# Nanobody swaps against a DUF5655 domain-containing protein

The target is a DUF5655 domain-containing protein: MVIADYFKSIENLLSNSKLIADKTIDFKEFSRDEGMVTGRLLFFGGFTLNFMEYILIEQQRPKYRFNLSDSKAKLIFRYDNASHHKEIPTFPHHKHLGTQVKPSEEVGLEEVISEIEIMILTESNRQC

The starting nanobody, numbered sequentially along its chain, is: QVQLVESGGGLVQAGGSLRLACIASGRSISDIAMAWFRQAPGKEREFVAAISRLLGFTYYGESVKGRFTISRDNAKNTVYLQMNRLKPEDTAVYFCAAYDPTSEYRSLNNLFDFWGQGTQVTVSS

Backbone model:
């Protein structure tokens, strides 16, 4: 697999997502095996996902970040692998929920979208 | 093209337990979001529990949180609802529902695309 195949897989994922209302995606190919994707996805319900992935084909991603915010730009969650939370068992992979930092497995764009989908699907059933 | 069949409903005494199952076909449950809803006579349908596709994050309605557990078995393509400490107000028809992001159908009034026929749960006092 080369970086162009990965970028095509991202395009296909996003075209199949019924709950994305708008998207802005930037693909940067540095070599056949190295690149970066950045994007902003607007979901129905007013959620916005801002993300970046630095990709080395067939290797661990050196860097990723997925930030979900609501319609008032309040952070709902963030997944990233930044190196400043060494105390958690899944270091460097972690999730922010408001001000809390929690353990997290490494996540990709589809897993994050699946979490956003279920939040949207269940939102109308939340208590007042 | 997702078909859902619920089972495991019945009559149970208050304080008892019951386990519902929802067998899916047409799609792997790892690729679809799944939920349980319930409807008592004369009331609107109420969200009970949901499990996300892929990583299986779980969500619960406030009235059942701490008593009910949603889970899945990918090998059997089945989603379960474990209901503990049942109360008479849990009496309802329980429905399994699914959301498939790749489905052509889209309903703005109900985001879950596919529904089972329901199974009756009756909790006697």
């Amino acid at each position: 697999m080369v970086i162009a195949d990965y970028f095509k897989s991202i395009e296909n994922l996003l075209s199949n997502s019924k709950l994305i209302a708008d998207k802005t995606i930037d693909f940067k190919e540095f070599s056949r095996d190295e690149g970066m994707v950045t994007g902003r996805l607007l979901f129905f319900g007013g959620f916005t996902l801002n993300f970046m992935e630095y990709i080395l084909i067939e290797q661990q991603r050196p860097k990723y970040r997925f930030n979900l915010s609501d319609s008032k730009a309040k952070l709902i969650f963030r997944y990233d692998n930044a190196s400043h939370h060494k105390e958690i068992p899944t270091f460097p992979h972690h999730k922010h929920l408001g001000t809390q930092v929690k353990p997290s497995e490494e996540v990709g764009l589809e897993e994050v979208i699946s979490e956003i989908e279920i939040m949207i699907l269940t939102e109308s059933n939340r208590q007042c | 093209q997702v078909q859902l069949v619920e089972s495991g409903g019945g009559l149970v005494q208050a304080g008892g337990s019951l386990r519902l199952a929802c067998i899916a076909s047409g799609r792997s449950i790892s690729d679809i979001a799944m939920a349980w809803f319930r409807q008592a006579p004369g009331k609107e349908r109420e969200f009970v529990a949901a499990i996300s596709r892929l990583l299986g994050f779980t969500y619960y309605g406030e009235s059942v949180k701490g008593r009910f557990t949603i889970s899945r078995d990918n090998a059997k393509n089945t989603v379960y609802l474990q209901m503990n400490r049942l109360k008479p107000e849990d009496t309802a028809v329980y429905f399994c529902a699914a959301y498939d992001p790749t489905s052509e159908y889209r309903s703005l009034n109900n985001l879950f695309d596919f529904w089972g026929q329901g199974t009756q749960v009756t909790v006697s006092s």

Every structure and outcome here is a computed prediction, and none has been confirmed by experiment.

## Trial 1: R53M, L54N and R106Y

In the binder's CDR2, Arg53 forms salt bridges with target Glu110 and Glu117, while Leu54 lies against target Glu110, Glu111 and Ser114. Arg106, in CDR3, hydrogen-bonds to the backbone of target Lys18.

With all three replaced, predicted affinity decreases sharply, and the starting design remains the current lead. The nanobody docks differently, with Met53 beside target Leu121 and Thr122, Asn54 grazing Thr122 and Glu123, and Tyr106 holding nothing consistently. Losing the salt bridges plausibly unmoors CDR2, though no single swap can be blamed.

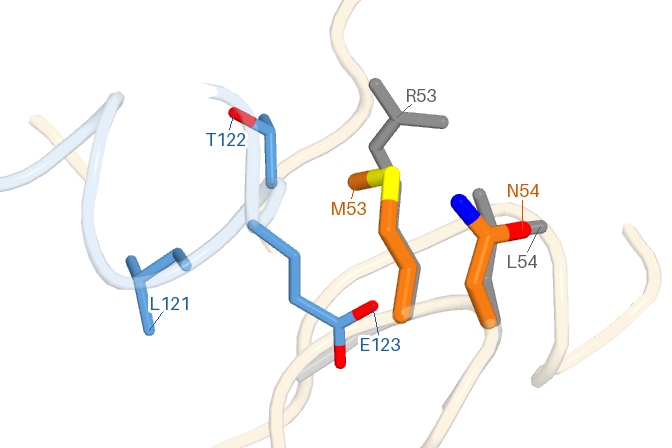
R53M and L54N near target Leu121, Thr122 and Glu123, with the old binder laid onto the new pose (old side chains gray, new ones orange, target residues blue). Dashes in these pictures mark polar contacts in a single prediction; the discussion ignores those that don't recur across predictions.

## Trial 2: Y59E, P101H and Y105S

Tyr59 in CDR2 rests on target Ile118 and Met119. In CDR3, Pro101 skims target Asn16, Lys18 and Glu117, and the backbone of Tyr105 hydrogen-bonds to Lys18.

The predicted effect is positive, and this variant becomes the current lead. Glu59 lies against target Ile118 and Thr122, His101 makes only light contacts, and Ser105 has no stable partner. Binder Tyr99 also loses touch with target Glu117. These contacts do not explain the gain, which belongs to the three swaps jointly.

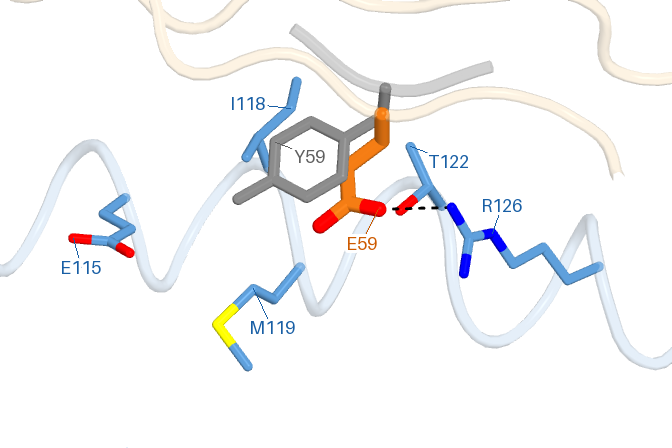
Y59E among target Glu115, Ile118, Met119, Thr122 and Arg126.

## Trial 3: R53K, L54I and F57I

These swaps all fall in CDR2, where Arg53 pairs with target Glu110 and Glu117, Leu54 covers Glu110, Glu111 and Ser114, and Phe57 leans on Glu115.

Computed binding goes down steeply, so the swaps are dropped. No reliable docking emerges. Lysine keeps the charge but lacks arginine's broad guanidinium group, and isoleucine branches close to the backbone. Shape may therefore matter here as well as chemical class, although the three effects cannot be separated.

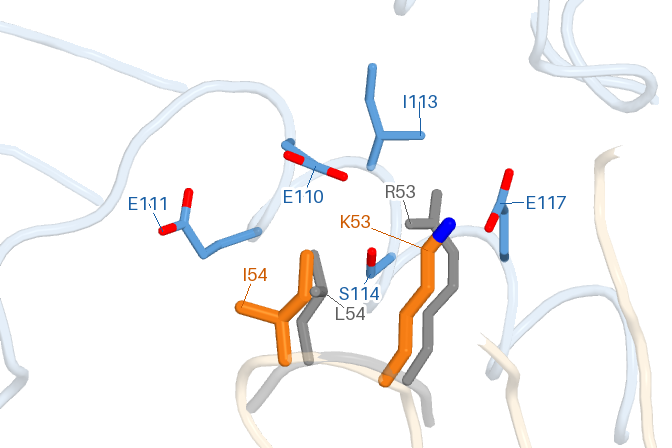
R53K and L54I beside target Glu110, Glu111, Ile113, Ser114 and Glu117.

## Trial 4: F112V

The ring of Phe112, in CDR3, sits against target Leu121. When valine takes its place, predicted affinity increases, giving a new current lead.

Val112 only brushes Leu121, but CDR2 adjusts. Ser52 now meets target Ser114, Arg53 adds packing against Glu110, and the backbone hydrogen bond to Ser114 passes from Arg53 to Leu54. The smaller side chain may let the nanobody settle more comfortably along the target's helix.

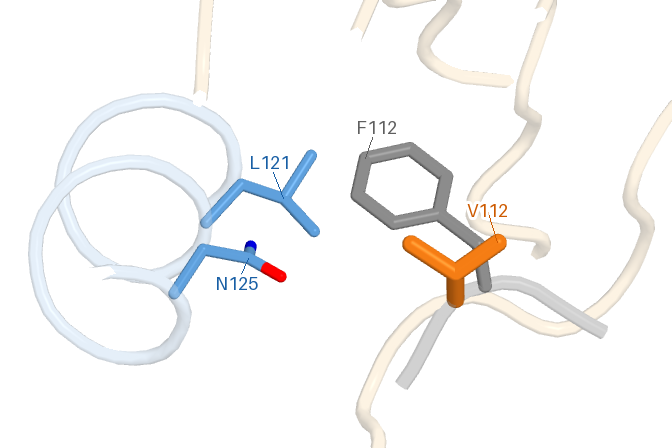
F112V with target Leu121 and Asn125.

## Trial 5: L54N, L55K and Y99F

Binder Leu54 contacts target Glu110, Glu111 and Ser114, and its neighbor Leu55 touches Glu111. In CDR3, Tyr99 spans target Lys18, Leu19, Glu117 and Leu121.

The predicted effect is strongly negative, and the current lead stands. New polar contacts do appear, including a hydrogen bond from Asn54 to target Ser114 and a salt bridge from Lys55 to Glu105. However, Asn54 and Arg53 both stop packing against Glu110, and Phe99 loses Leu121. Exposed polar bonds compete with water and may be poor compensation for that packing, but the responsible swap is unknown.

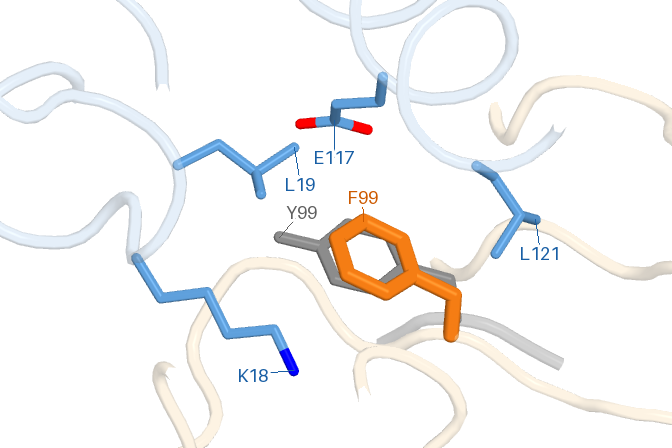
Y99F with target Lys18, Leu19, Glu117 and Leu121.

## Trial 6: S103Y

Ser103 in CDR3 makes only glancing contact with target Lys18. With tyrosine there, computed binding is essentially unchanged, and the current lead keeps its serine.

Tyr103 hydrogen-bonds to Lys18 through its backbone, while binder Leu111 loses contact with target Leu19. The ring finds nothing to lie against, which suggests this side chain contributes little.

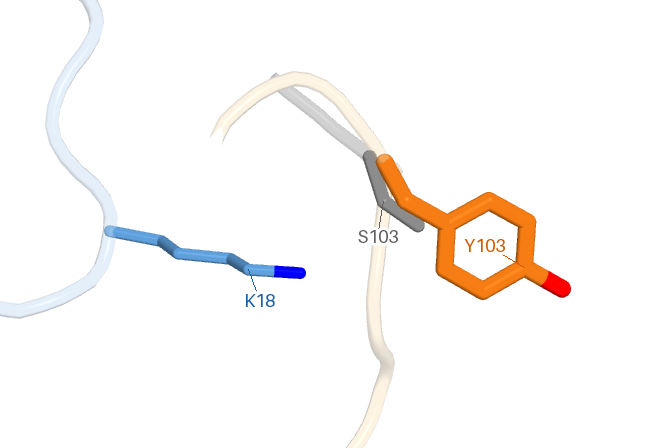
S103Y next to target Lys18.

## Trial 7: S52Y

Ser52 in CDR2 sits against Ser114 and Ile118, one turn apart on the target's helix. Predicted affinity decreases greatly with tyrosine, and the swap is discarded.

The variant has no dependable binding position. Most likely the serine fills a tight space where an aromatic ring would push CDR2 off the helix.

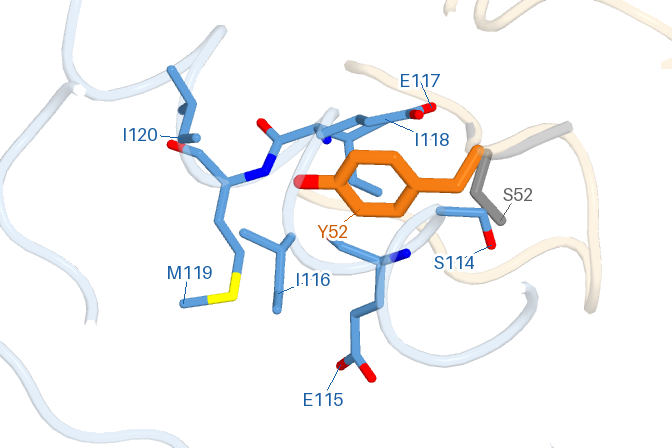
S52Y beside target residues Ser114 through Ile120, with the variant laid onto the earlier design's pose.

## Trial 8: L54F

Binder Leu54 nestles among target Glu110, Glu111 and Ser114 and makes a backbone hydrogen bond to that serine. The predicted effect of phenylalanine is negative, so leucine stays.

Phe54 retains only the Glu110 contact, and Arg53 loses its packing against the same glutamate. Both residues are hydrophobic, so the flat, larger ring probably just fits this spot less well.

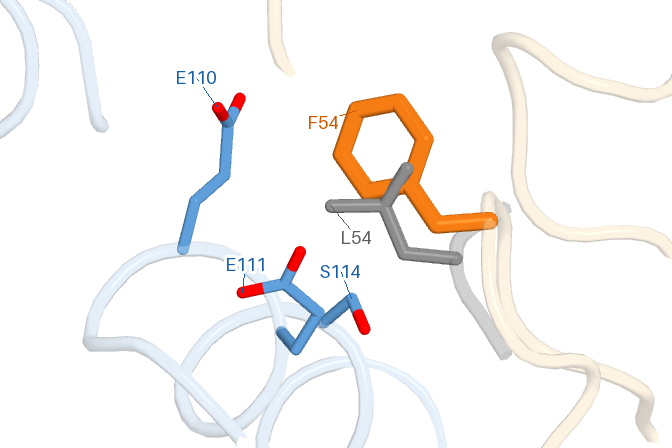
L54F with target Glu110, Glu111 and Ser114.

## Trial 9: R53Y, H101D and D113E

Binder Arg53 bridges target Glu110 and Glu117, and His101 hovers near both, as well as Asn16 and Lys18. Asp113 in CDR3 forms a salt bridge with target Lys18.

Computed binding goes down by a wide margin, leaving the current lead in place. The complex cannot be modelled with confidence. Removing a positive charge and adding a negative one near two glutamates is a plausible cause, though the lengthened side chain at 113 could also contribute.

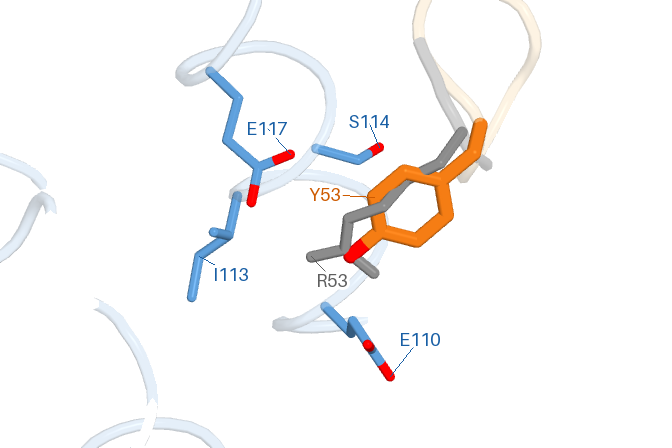
R53Y near target Glu110, Ile113, Ser114 and Glu117, with the variant laid onto the earlier design's pose.

## Trial 10: E59Y, H101P and S105Y

These swaps restore three starting residues while retaining Val112. In the current lead, Glu59 rests on target Ile118 and Met119, His101 lightly touches Asn16, Lys18, Glu110 and Glu117, and Ser105 grazes Lys18.

Predicted affinity decreases markedly, and the reversal is rejected. No convincing docking is found, even though this variant differs from the start only by F112V. The benefit of valine thus seems to depend on one or more of the swaps from trial 2.

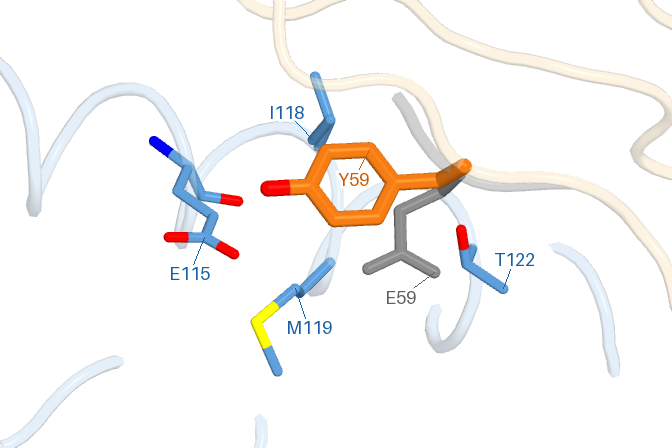
E59Y near target Glu115, Ile118, Met119 and Thr122, with the variant laid onto the earlier design's pose.

## Trial 11: N109R

Asn109 in CDR3 just reaches the target's last residue, Cys128. The predicted effect of arginine is neutral, and the swap is not carried forward.

Arg109 brushes target Ser124 and Asn125 without forming a salt bridge. It apparently trades one loose contact with the tail for another.

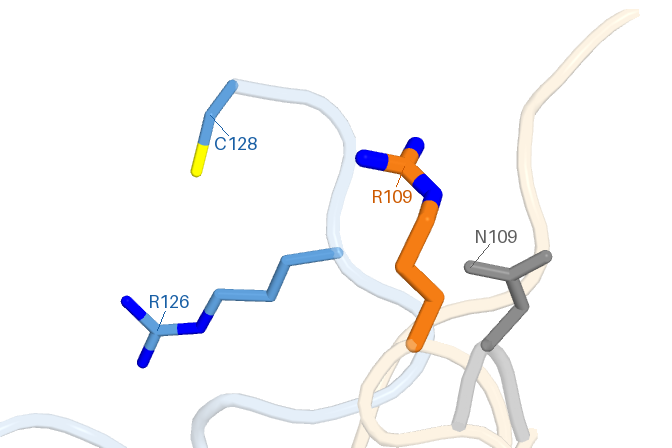
N109R with target Arg126 and Cys128.

## Trial 12: Y99N

Binder Tyr99 touches both Lys18 and Leu19 in a target loop and Glu117 and Leu121 on the helix. Computed binding goes down with asparagine, and tyrosine is retained.

Asn99 reaches only Leu121. Binder His101 gains a backbone-to-backbone hydrogen bond with target Lys18, but binder Leu111 loses Leu19. A small polar side chain is probably unable to span the loop and helix as the ring does.

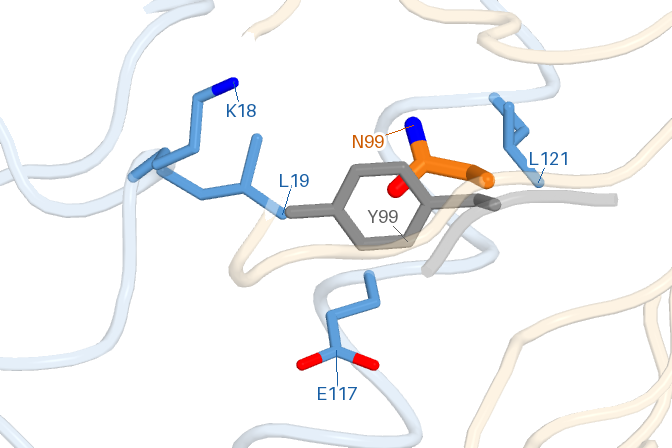
Y99N with target Lys18, Leu19, Glu117 and Leu121.

## Trial 13: S105F

Ser105 in CDR3 has only a faint contact with target Lys18. Phenylalanine increases predicted affinity, and this variant takes over as the current lead.

Phe105 lies against target Leu19 and Phe44, and burying this hydrophobic patch is the likely gain. The starting tyrosine did not make these contacts, perhaps because of its hydroxyl or its different neighbors. Elsewhere, framework Arg45 hydrogen-bonds to the backbone of target Asn125 and Gln127, and His101 pairs its backbone with that of Lys18. In exchange, binder Tyr99 and Asp100 release Lys18, and Leu111 releases Leu19.

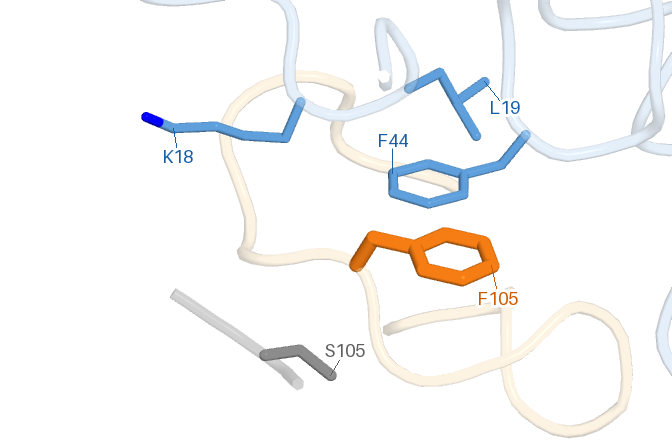
S105F with target Lys18, Leu19 and Phe44, with the old binder laid onto the new pose.

## Trial 14: E59M

Binder Glu59 lies across target Ile118, Met119 and Thr122. With methionine, the predicted effect is heavily negative, so glutamate remains.

The nanobody no longer finds a well-defined position. Methionine would seem to suit these largely nonpolar neighbors, and the glutamate has no salt bridge to lose, so the contacts leave this result unexplained.

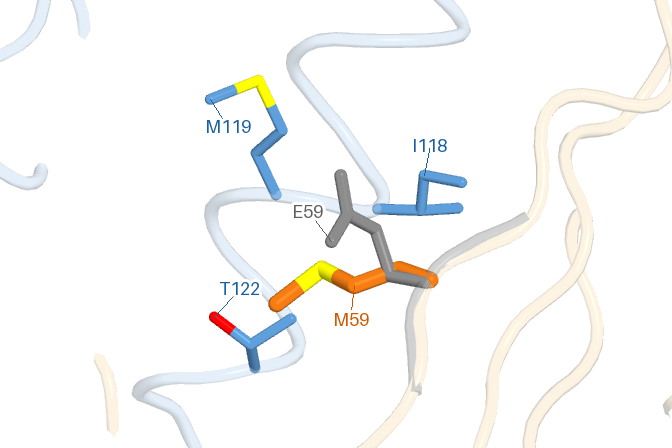
E59M near target Ile118, Met119 and Thr122, with the variant laid onto the earlier design's pose.

## Trial 15: L54D

Binder Leu54 still sits against target Glu110, Glu111 and Ser114. Aspartate sends computed binding far down, and the current lead is unchanged.

No trustworthy complex is predicted. The swap removes a nonpolar side chain and puts a carboxylate beside two glutamates, so lost packing and charge repulsion probably act together.

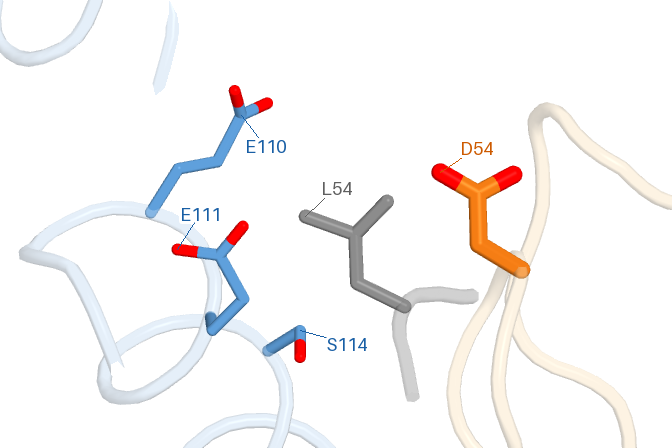
L54D near target Glu110, Glu111 and Ser114, with the variant laid onto the earlier design's pose.

## The best design and what the predictions favor

The best design comes from trial 13 and differs from the start by Y59E, P101H, Y105F and F112V. Its interface is confidently modelled, and its predicted affinity is far higher.

Final sequence: QVQLVESGGGLVQAGGSLRLACIASGRSISDIAMAWFRQAPGKEREFVAAISRLLGFTEYGESVKGRFTISRDNAKNTVYLQMNRLKPEDTAVYFCAAYDHTSEFRSLNNLVDFWGQGTQVTVSS

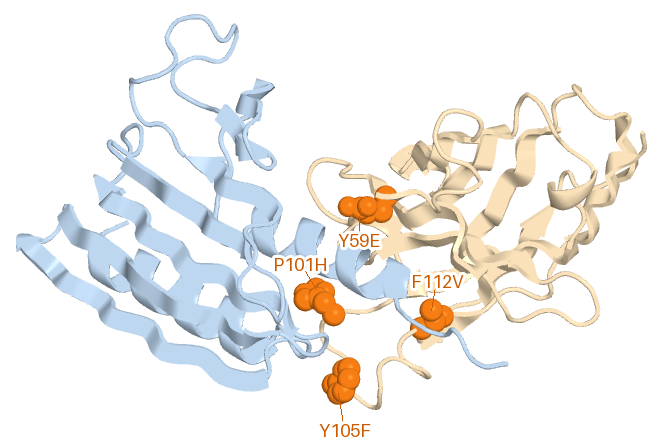
The whole final complex, with the target pale blue, the binder pale orange and the side chains that differ from the start as orange spheres.

Along the target's helix, the predictions favor a small residue at binder position 52 and a well-fitting leucine at 54. They also favor Arg53 between target Glu110 and Glu117, although it was only replaced alongside other swaps. Glutamate is preferred to methionine at 59, for reasons that remain unclear.

In CDR3, they favor aromatic rings at 99 and 105, covering target Leu19, Leu121 and Phe44, and a compact valine at 112 in the company of Glu59 and His101. The target's tail, around Asn125 and Gln127, is held largely by backbone hydrogen bonds involving binder Arg45, Leu108, Asn109, Leu111 and Val112. Larger side chains at 103 and 109 brought no predicted benefit when tried.

The changes to avoid are bulk at 52, an aromatic or acidic residue at 54, a small polar residue at 99, and combinations that give up Arg53.